This self-contained exercise concerns RNA 2',3'-cyclic phosphodiesterase from Propionibacteriales and a 63-residue minibinder against it.

Target sequence: MMRLFAAARLPHDVRAHVEARVAPLREALPDWRWVRPEQWHLTLAFFGEVDEPRVAELDRRISRAAGRHSPFSLRLGGLGAFGSARRATVLWVGIEGDRGAVRALTGSVAAGGRRTGIAMEERRYRPHVTLARHRTPVDLSGTDALGRDCTGPTWSVTDFVLVESRLGPQVEHLERARYRLGPA

Starting design, the first working design: MELTRKEWSEVLNKLAKELKKKPLSRAELRKLFAEIMGPKATDKFFDAQIDNLQDMGYAEYIV

Folding the sequences together gives this model.
């Protein structure tokens, strides 16, 4: 059994932009668990636990799905939180730009998972990049954390990755495959 | 004491199944975790499972 998800990584210049914008927040929120900038990603689909014999089929179906989509443009939106401002457990930056294109890619990738026999979660897709987590709710309403402008550069999504999440006392992420999108 | 990957996955899947039914507080999840794990239910392992649930996309359902 392998725990797998599909994700698009952020380009170096986009990561640097976010890093610079959130640096004061990292200093103000030292007890939060900050995701390392090189690990920031846009999740496209969660496959969950996949039987190892099915991984090869999943890989083929996701590769075919990627080939059906052209590169598209995204940009960073504003900062937000899961929970509420008074009970925040996740700090994230939103995704703007060609939201229709990322939704279509996500749908195709999820369909590839379903055709492999994976019971895919039926959740509304909310594109975001997780920046930091806290294990208990924190009241951020008295700070300007959520008011910070992280709106930033536009970039082209040209590929995405299949990642294995190895569970344990510390979660490890291992890139298993990379898929280029089709021609423009 | 260490848990196997299979044990980590089984507990995680049970917690996620309950989160699919309705949002749960951290305290409610801790209680479920303790019921599943018995003597192995340490805060260290529970904190790691909260991290895993958040990574799976259940963060907005943990209230």
């Amino acid at each position: 059994m392998m725990r797998l998800f599909a994700a698009a990584r952020l380009p170096h210049d986009v990561r640097a932009h976010v890093e610079a914008r959130v640096a004061p927040l990292r200093e103000a929120l030292p007890d939060w668990r900050w995701v390392r900038p090189e690990q920031w990603h846009l999740t496209l689909a969660f496959f969950g636990e996949v039987d190892e014999p099915r991984v090869a089929e999943l890989d083929r179906r996701i590769s075919r799905a990627a080939g059906r989509h052209s590169p598209f443009s995204l940009r960073l939106g504003g900062l937000g939180a899961f929970g509420s401002a008074r009970r925040a457990t996740v700090l994230w930056v939103g995704i703007e730009g060609d939201r229709g294109a990322v939704r279509a890619l996500t749908g195709s990738v999820a369909a590839g998972g379903r055709r492999t026999g994976i019971a895919m979660e039926e959740r509304r897709y909310r594109p975001h990049v997780t920046l930091a987590r806290h294990r208990t709710p924190v009241d951020l309403s008295g700070t300007d954390a959520l008011g910070r402008d992280c709106t930033g550069p536009t970039w082209s999504v040209t590929d995405f990755v299949l990642v294995e999440s190895r569970l344990g006392p510390q979660v490890e992420h291992l890139e298993r495959a990379r898929y280029r999108l089709g021609p423009a | 004491m260490e848990l196997t990957r299979k044990e980590w996955s089984e507990v995680l899947n049970k917690l996620a199944k309950e989160l699919k039914k309705k949002p749960l507080s951290r305290a409610e999840l801790r209680k479920l975790f303790a019921e599943i794990m018995g003597p192995k239910a340490t805060d260290k392992f529970f904190d790691a499972q909260i991290d895993n649930l958040q990574d799976m996309g259940y963060a907005e359902y943990i209230v």

Nothing here has been tested at the bench: the structures and the effects on binding are all computed by a model.

Take R5W, a swap in the binder's first helix. The model gives the starting design no trustworthy placement on the target, so what Arg5 touches is unknown. Is the binder predicted to be a worse binder after R5W than the working design is?

Prediction: No, it is predicted to bind far better, and R5W is carried forward. The binder now has a usable modelled placement, in which Trp5 only grazes the target's Met1 and Leu167. Such light contact does not explain so large a gain.

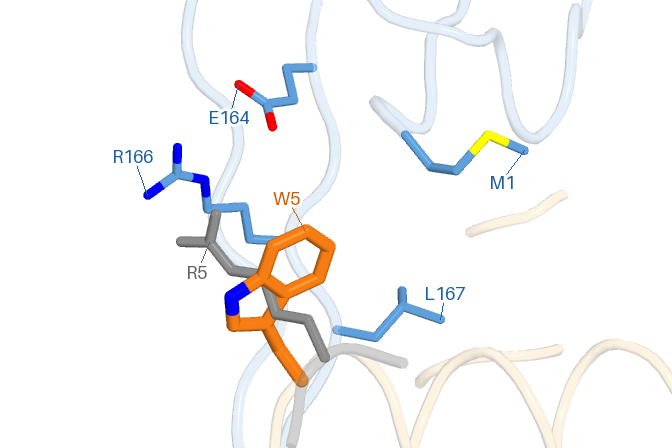
Close-up of R5W, with the old side chain gray, the new one orange and the target's Met1, Glu164, Arg166 and Leu167 blue. In every panel, a dashed line is a polar contact in that particular model; only those that persist from model to model count as bonds in the text.

Now assume L12E is introduced. Leu12, also in the binder's first helix, rests against the target's Leu167, one greasy side chain on another. Is binding to the target predicted to drop?

Prediction: Yes, and by a large margin, so the working design keeps Leu12. The model no longer finds a placement it trusts. A likely reason is that a charged Glu is a poor partner for the nonpolar Leu167.

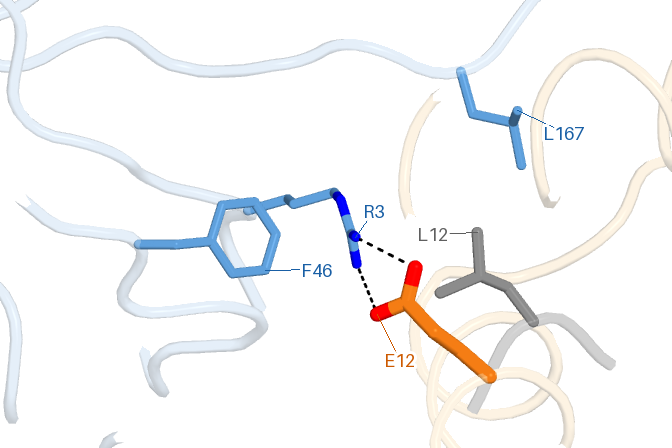
Close-up of L12E, with the target's Arg3, Phe46 and Leu167.

Next come S9Q/K20N, both in the binder's first helix. Ser9 lightly touches the target's Arg3, Glu49 and Leu167, while Lys20 lies against the target's Glu121. Is the S9Q/K20N variant predicted to lose affinity for the target?

Prediction: Yes, a great deal of affinity is predicted to be lost, and neither swap is kept. No reliable placement remains to show new contacts. Losing the positive charge of Lys20 beside an acidic residue may contribute, but the two swaps come together and the blame can't be divided.

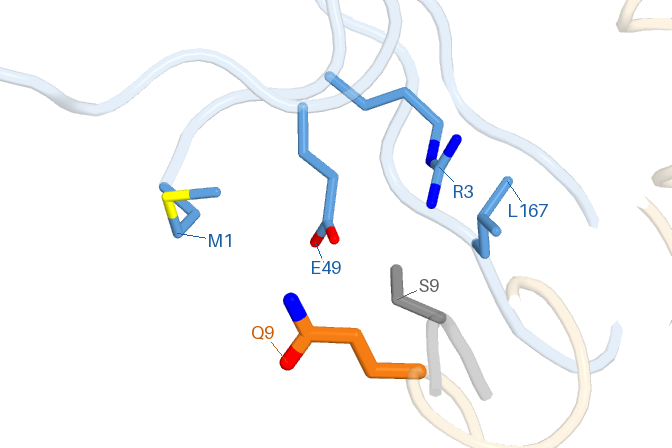
Close-up of S9Q, laid onto the earlier design's pose, with the target's Met1, Arg3, Glu49 and Leu167.

Consider I50Q/Y58R. Ile50, in the binder's third helix, sits against the target's Arg135. Tyr58, in the loop that follows, hydrogen-bonds to the target's Arg123 and rests on it. Assuming the variant were built, would it be predicted to beat the working design?

Prediction: Probably not; it is expected to fall far short, and the working design stands. The modelled interface is no longer dependable. Arg58 would bring a positive charge towards the target's positive Arg123, a plausible source of trouble, though I50Q may matter too.

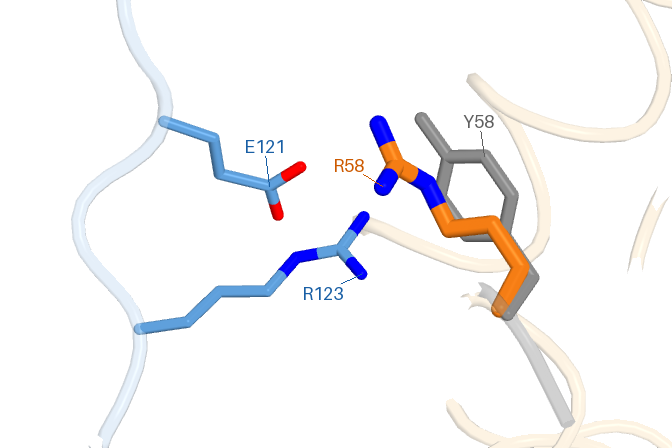
Close-up of Y58R, laid onto the earlier design's pose, with the target's Glu121 and Arg123.

Y58F/E60Y changes two residues in the binder's final loop. Tyr58 has the contacts with the target's Arg123 just described; Glu60 lies against the target's Phe82 and forms a salt bridge with its Arg126. Is this design predicted to be a worse binder than the working design?

Prediction: Yes, it is predicted to bind far worse, and both swaps are dropped. The model can't place this variant with confidence. Phe58 lacks the hydroxyl of Tyr and Tyr60 lacks the negative charge of Glu, so polar contacts with two target arginines are probably lost, in shares that can't be separated.

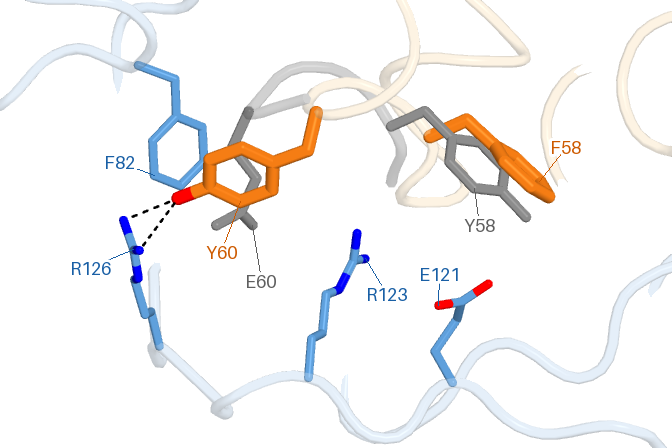
Close-up of Y58F/E60Y, with the target's Phe82, Glu121, Arg123 and Arg126.

Assume M56Q is introduced in the binder's third helix. Met56 rests against the target's Arg3, Ser165 and Leu167. Is binding predicted to drop?

Prediction: No, it is predicted to rise by a large margin, and M56Q joins the working design. Gln56 still lies against Arg3 and Leu167 and now hydrogen-bonds to Arg3 and Ser165; the binder's Ser9 also gains a hydrogen bond to Arg3. The likely reason is that a polar side chain suits these polar neighbors better than Met does.

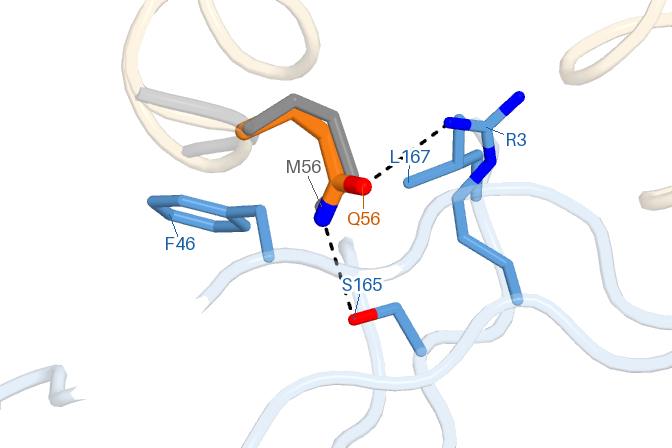
Close-up of M56Q, with the target's Arg3, Phe46, Ser165 and Leu167.

W5R/S9N puts the original Arg back at position 5 and changes position 9 in the same helix. Trp5 lies against the target's Arg166. Ser9 hydrogen-bonds to the target's Arg3 through both its backbone and its side chain, and to the target's Glu49. Is the variant predicted to lose affinity?

Prediction: No, it is predicted to gain affinity, a plain improvement, and both swaps are carried forward. Arg5 still rests on Arg166 despite the like charges. Asn9 hydrogen-bonds to Arg3 and lies against Glu49 and Leu167. Asn keeps a polar group near Arg3, which may help, but the gain belongs to the pair.

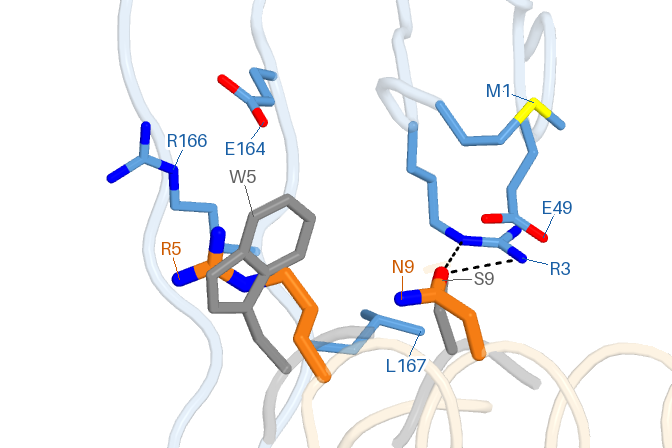
Close-up of W5R/S9N, with the target's Met1, Arg3, Glu49, Glu164, Arg166 and Leu167.

W8V/N52Y touches two helices of the binder. Trp8, in the first, covers the target's Leu167, Gly168 and Pro169. Asn52, in the third, rests on Leu167 and hydrogen-bonds to the backbone of Gly168. Assuming this variant were built, would it be predicted to beat the working design?

Prediction: Probably not; it is expected to fall far short, and the working design is unchanged. The binder shifts on the target. Val8 reaches only Leu167, while Tyr52 gains contacts with Arg3, Phe46 and Ser165. Val is much smaller than Trp, so lost coverage probably hurts, though N52Y could share the blame.

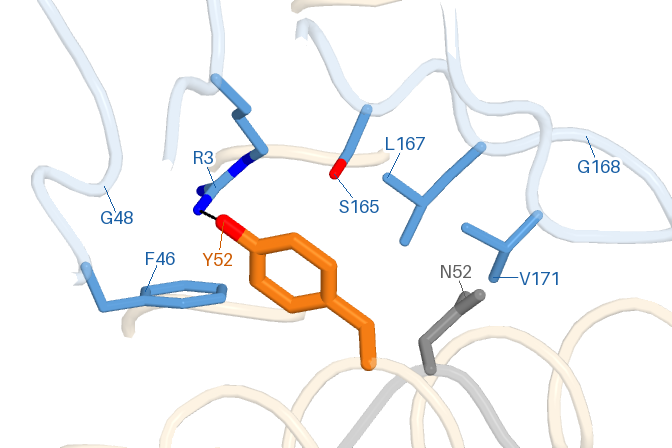
Close-up of N52Y, with the target's Arg3, Phe46, Gly48, Ser165, Leu167, Gly168 and Val171.

G57I falls in the loop after the binder's third helix, where Gly57 makes only slight contact with the target's Phe46. Is the design predicted to be a worse binder after this swap than the working design is?

Prediction: Yes, it is predicted to bind far worse, so Gly57 stays. The model loses its confident placement. Gly57's slight contact doesn't explain the size of the drop; Ile's added bulk in a loop is one possible cause.

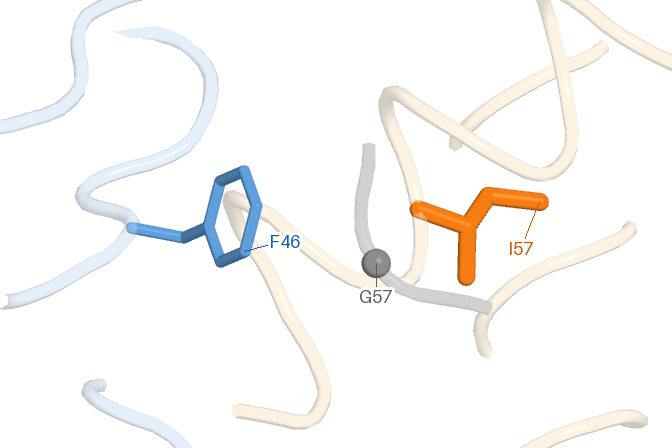
Close-up of G57I, laid onto the earlier design's pose, with the target's Phe46.

Assume V63D is introduced at the binder's last residue. Val63 hydrogen-bonds to the target's Arg87 through its backbone, not its side chain. Is binding predicted to drop?

Prediction: Yes, sharply, and Val63 is retained. No trustworthy placement survives. This is a surprise on charge alone, since an acid might be expected to suit a nearby Arg, and the known contacts do not explain it.

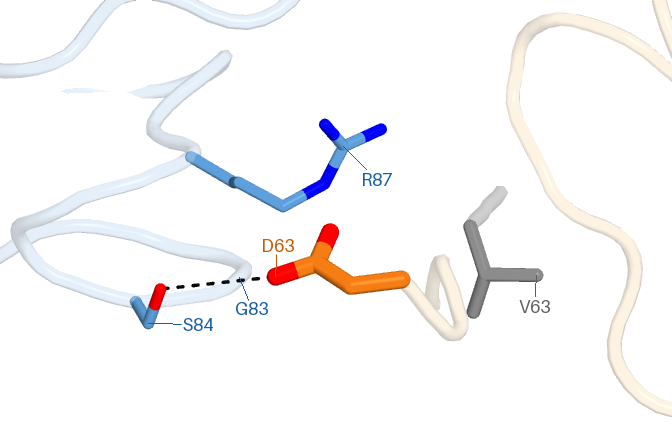
Close-up of V63D, with the target's Gly83, Ser84 and Arg87.

N52S/Q54D alters two neighbors in the binder's third helix. Asn52 has the Leu167 and Gly168 contacts described earlier. Gln54 hydrogen-bonds to the target's Arg33 and to the backbone of its His134, and lies against its Arg133. Is the variant predicted to lose affinity?

Prediction: Yes, a large loss is predicted, and neither swap is kept. Ser52 only brushes Leu167 and Val171. Asp54 gains a salt bridge with Arg133 and a hydrogen bond to Thr130, but its links to Arg33 and His134 are gone. The shorter side chains probably reach less, and one new salt bridge does not make up for it.

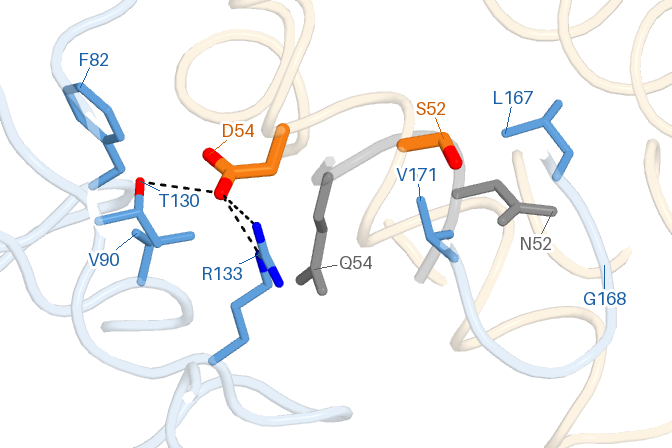
Close-up of N52S/Q54D, with the target's Phe82, Val90, Thr130, Arg133, Leu167, Gly168 and Val171.

Q54H/E60F combines the third helix with the final loop. Gln54 makes the contacts with Arg33, Arg133 and His134 given above, and Glu60 now rests on the target's Phe82. Assuming the variant were built, would it be predicted to beat the working design?

Prediction: Probably not; it is expected to fall far short, and the working design holds. The binder can't be placed reliably. Phe60 might seem a natural partner for Phe82, yet it removes a negative charge from an arginine-rich neighborhood. Whether that or Q54H does the harm is unresolved.

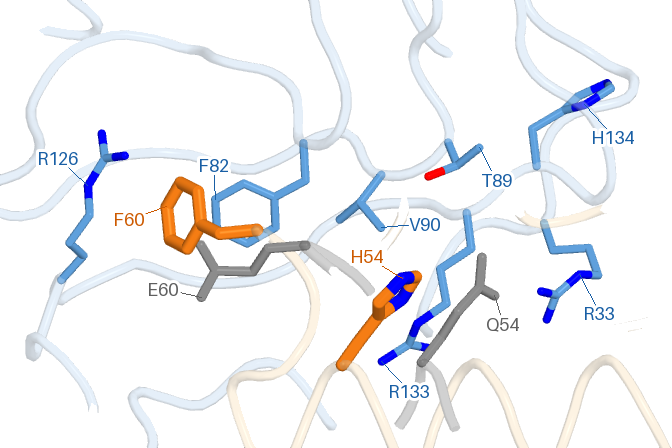
Close-up of Q54H/E60F, with the target's Arg33, Phe82, Thr89, Val90, Arg126, Arg133 and His134.

R5I returns to position 5, where the binder's Arg5 lies along the target's Arg166 in spite of their matching charges. Is the binder predicted to be a worse binder after R5I than the working design is?

Prediction: Yes, it is predicted to bind far worse, and Arg5 remains. Ile5 merely skims Leu167, and the contact with Arg166 is lost. Ile is smaller than either Arg or Trp, so reach may matter more here than avoiding like charges.

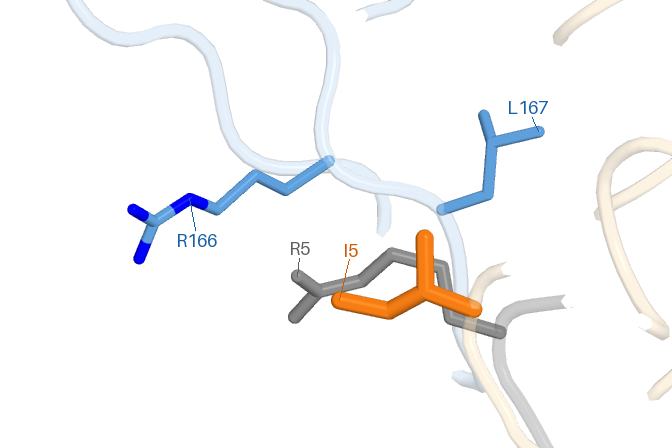
Close-up of R5I, with the target's Arg166 and Leu167.

Assume D55Y/Y58R is introduced. Asp55, in the binder's third helix, forms a salt bridge with the target's Arg133, hydrogen-bonds to its His173 and rests on its Val171. Tyr58 now hydrogen-bonds to the target's Glu121 and lies against Glu121 and Arg123. Is binding predicted to drop?

Prediction: Yes, by a large margin, and both original residues stay. The model offers no dependable placement. Tyr55 can't replace the negative charge that Asp55 offers Arg133, and Arg58 adds positive charge near Arg123; either could be responsible.

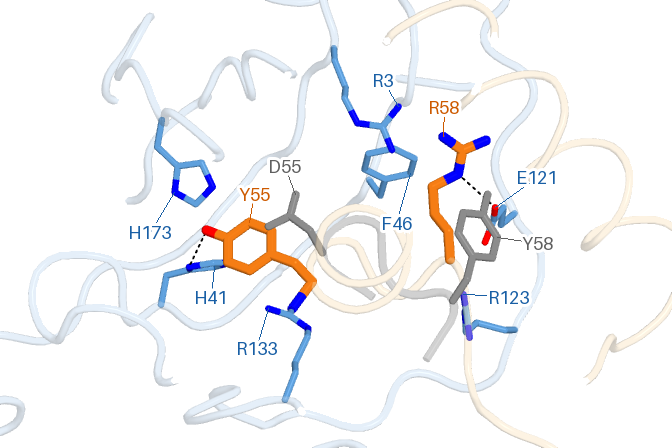
Close-up of D55Y/Y58R, with the target's Arg3, His41, Phe46, Glu121, Arg123, Arg133 and His173.

N9M tests position 9 by itself. The binder's Asn9 hydrogen-bonds to the target's Arg3 and rests against Glu49 and Leu167. Is the N9M variant predicted to lose affinity?

Prediction: Yes, a large loss is predicted, and Asn9 is kept. Met9 still lies against Glu49 and Leu167, but the hydrogen bond to Arg3 disappears. Nonpolar Met can't supply one, which is the likeliest reason for the drop.

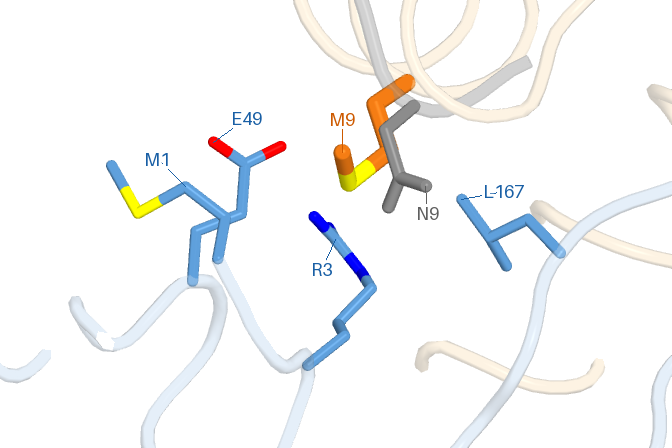
Close-up of N9M, with the target's Met1, Arg3, Glu49 and Leu167.

D47N removes a negative charge from the binder's third helix, where Asp47 sits against the target's Arg135. Assuming the variant were built, would it be predicted to beat the working design?

Prediction: Probably not; the two are predicted to be about even, so the working design keeps Asp47. Asn47 rests on Arg135 just as Asp47 does. The model shows no salt bridge for Asp47, which may be why losing its charge costs so little.

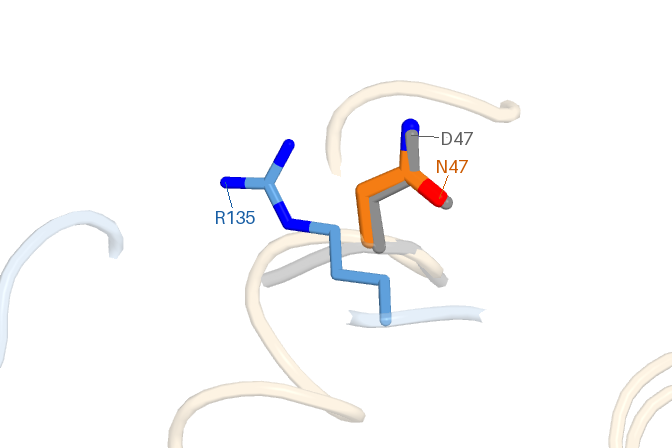
Close-up of D47N, with the target's Arg135.

The overall best is therefore the design carrying S9N/M56Q relative to the start, with Arg5 restored. It is predicted to bind far better than the starting design.

Final design: MELTRKEWNEVLNKLAKELKKKPLSRAELRKLFAEIMGPKATDKFFDAQIDNLQDQGYAEYIV

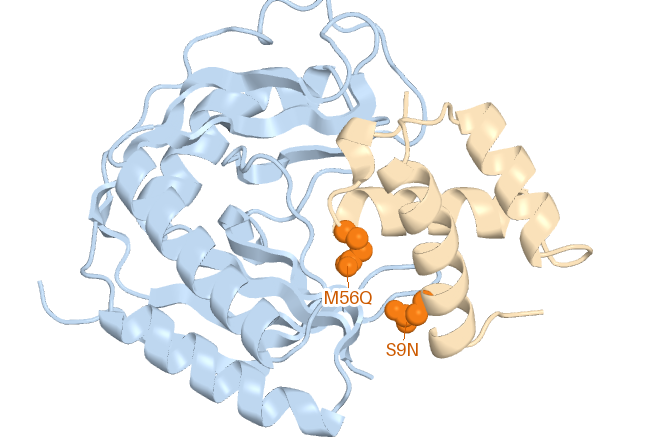
The whole final complex, with the target pale blue, the binder pale orange and the side chains that differ from the start shown as orange spheres.

What does this target want from a binder? Around its Leu167, the predictions favor a nonpolar Leu at binder position 12 and disfavor an acid there. Broad Trp8 covers the same patch, and Asn52 adds a hydrogen bond to Gly168, though their swaps were never tested singly. Near the target's Arg3, the predictions favor polar side chains: Asn at 9 rather than Met, and Gln at 56 rather than Met. Position 5 seems to need reach, since Arg and Trp both appear in improved designs while Ile fares badly.

The target's many arginines appear to favor acidic or polar partners. Asp51 and Asp55 form salt bridges with them in the final model, and Gln54, Tyr58 and Glu60 look worth keeping, though the evidence on the last four of these positions comes only from paired swaps, and Asp51 was never changed. Not every acid counts equally: Asp47 can become Asn at no predicted cost. Lys20 pairs with the target's acidic Glu121 and also seems best left alone. The predictions advise against bulk at Gly57 and an acid at Val63, for reasons the contacts leave open.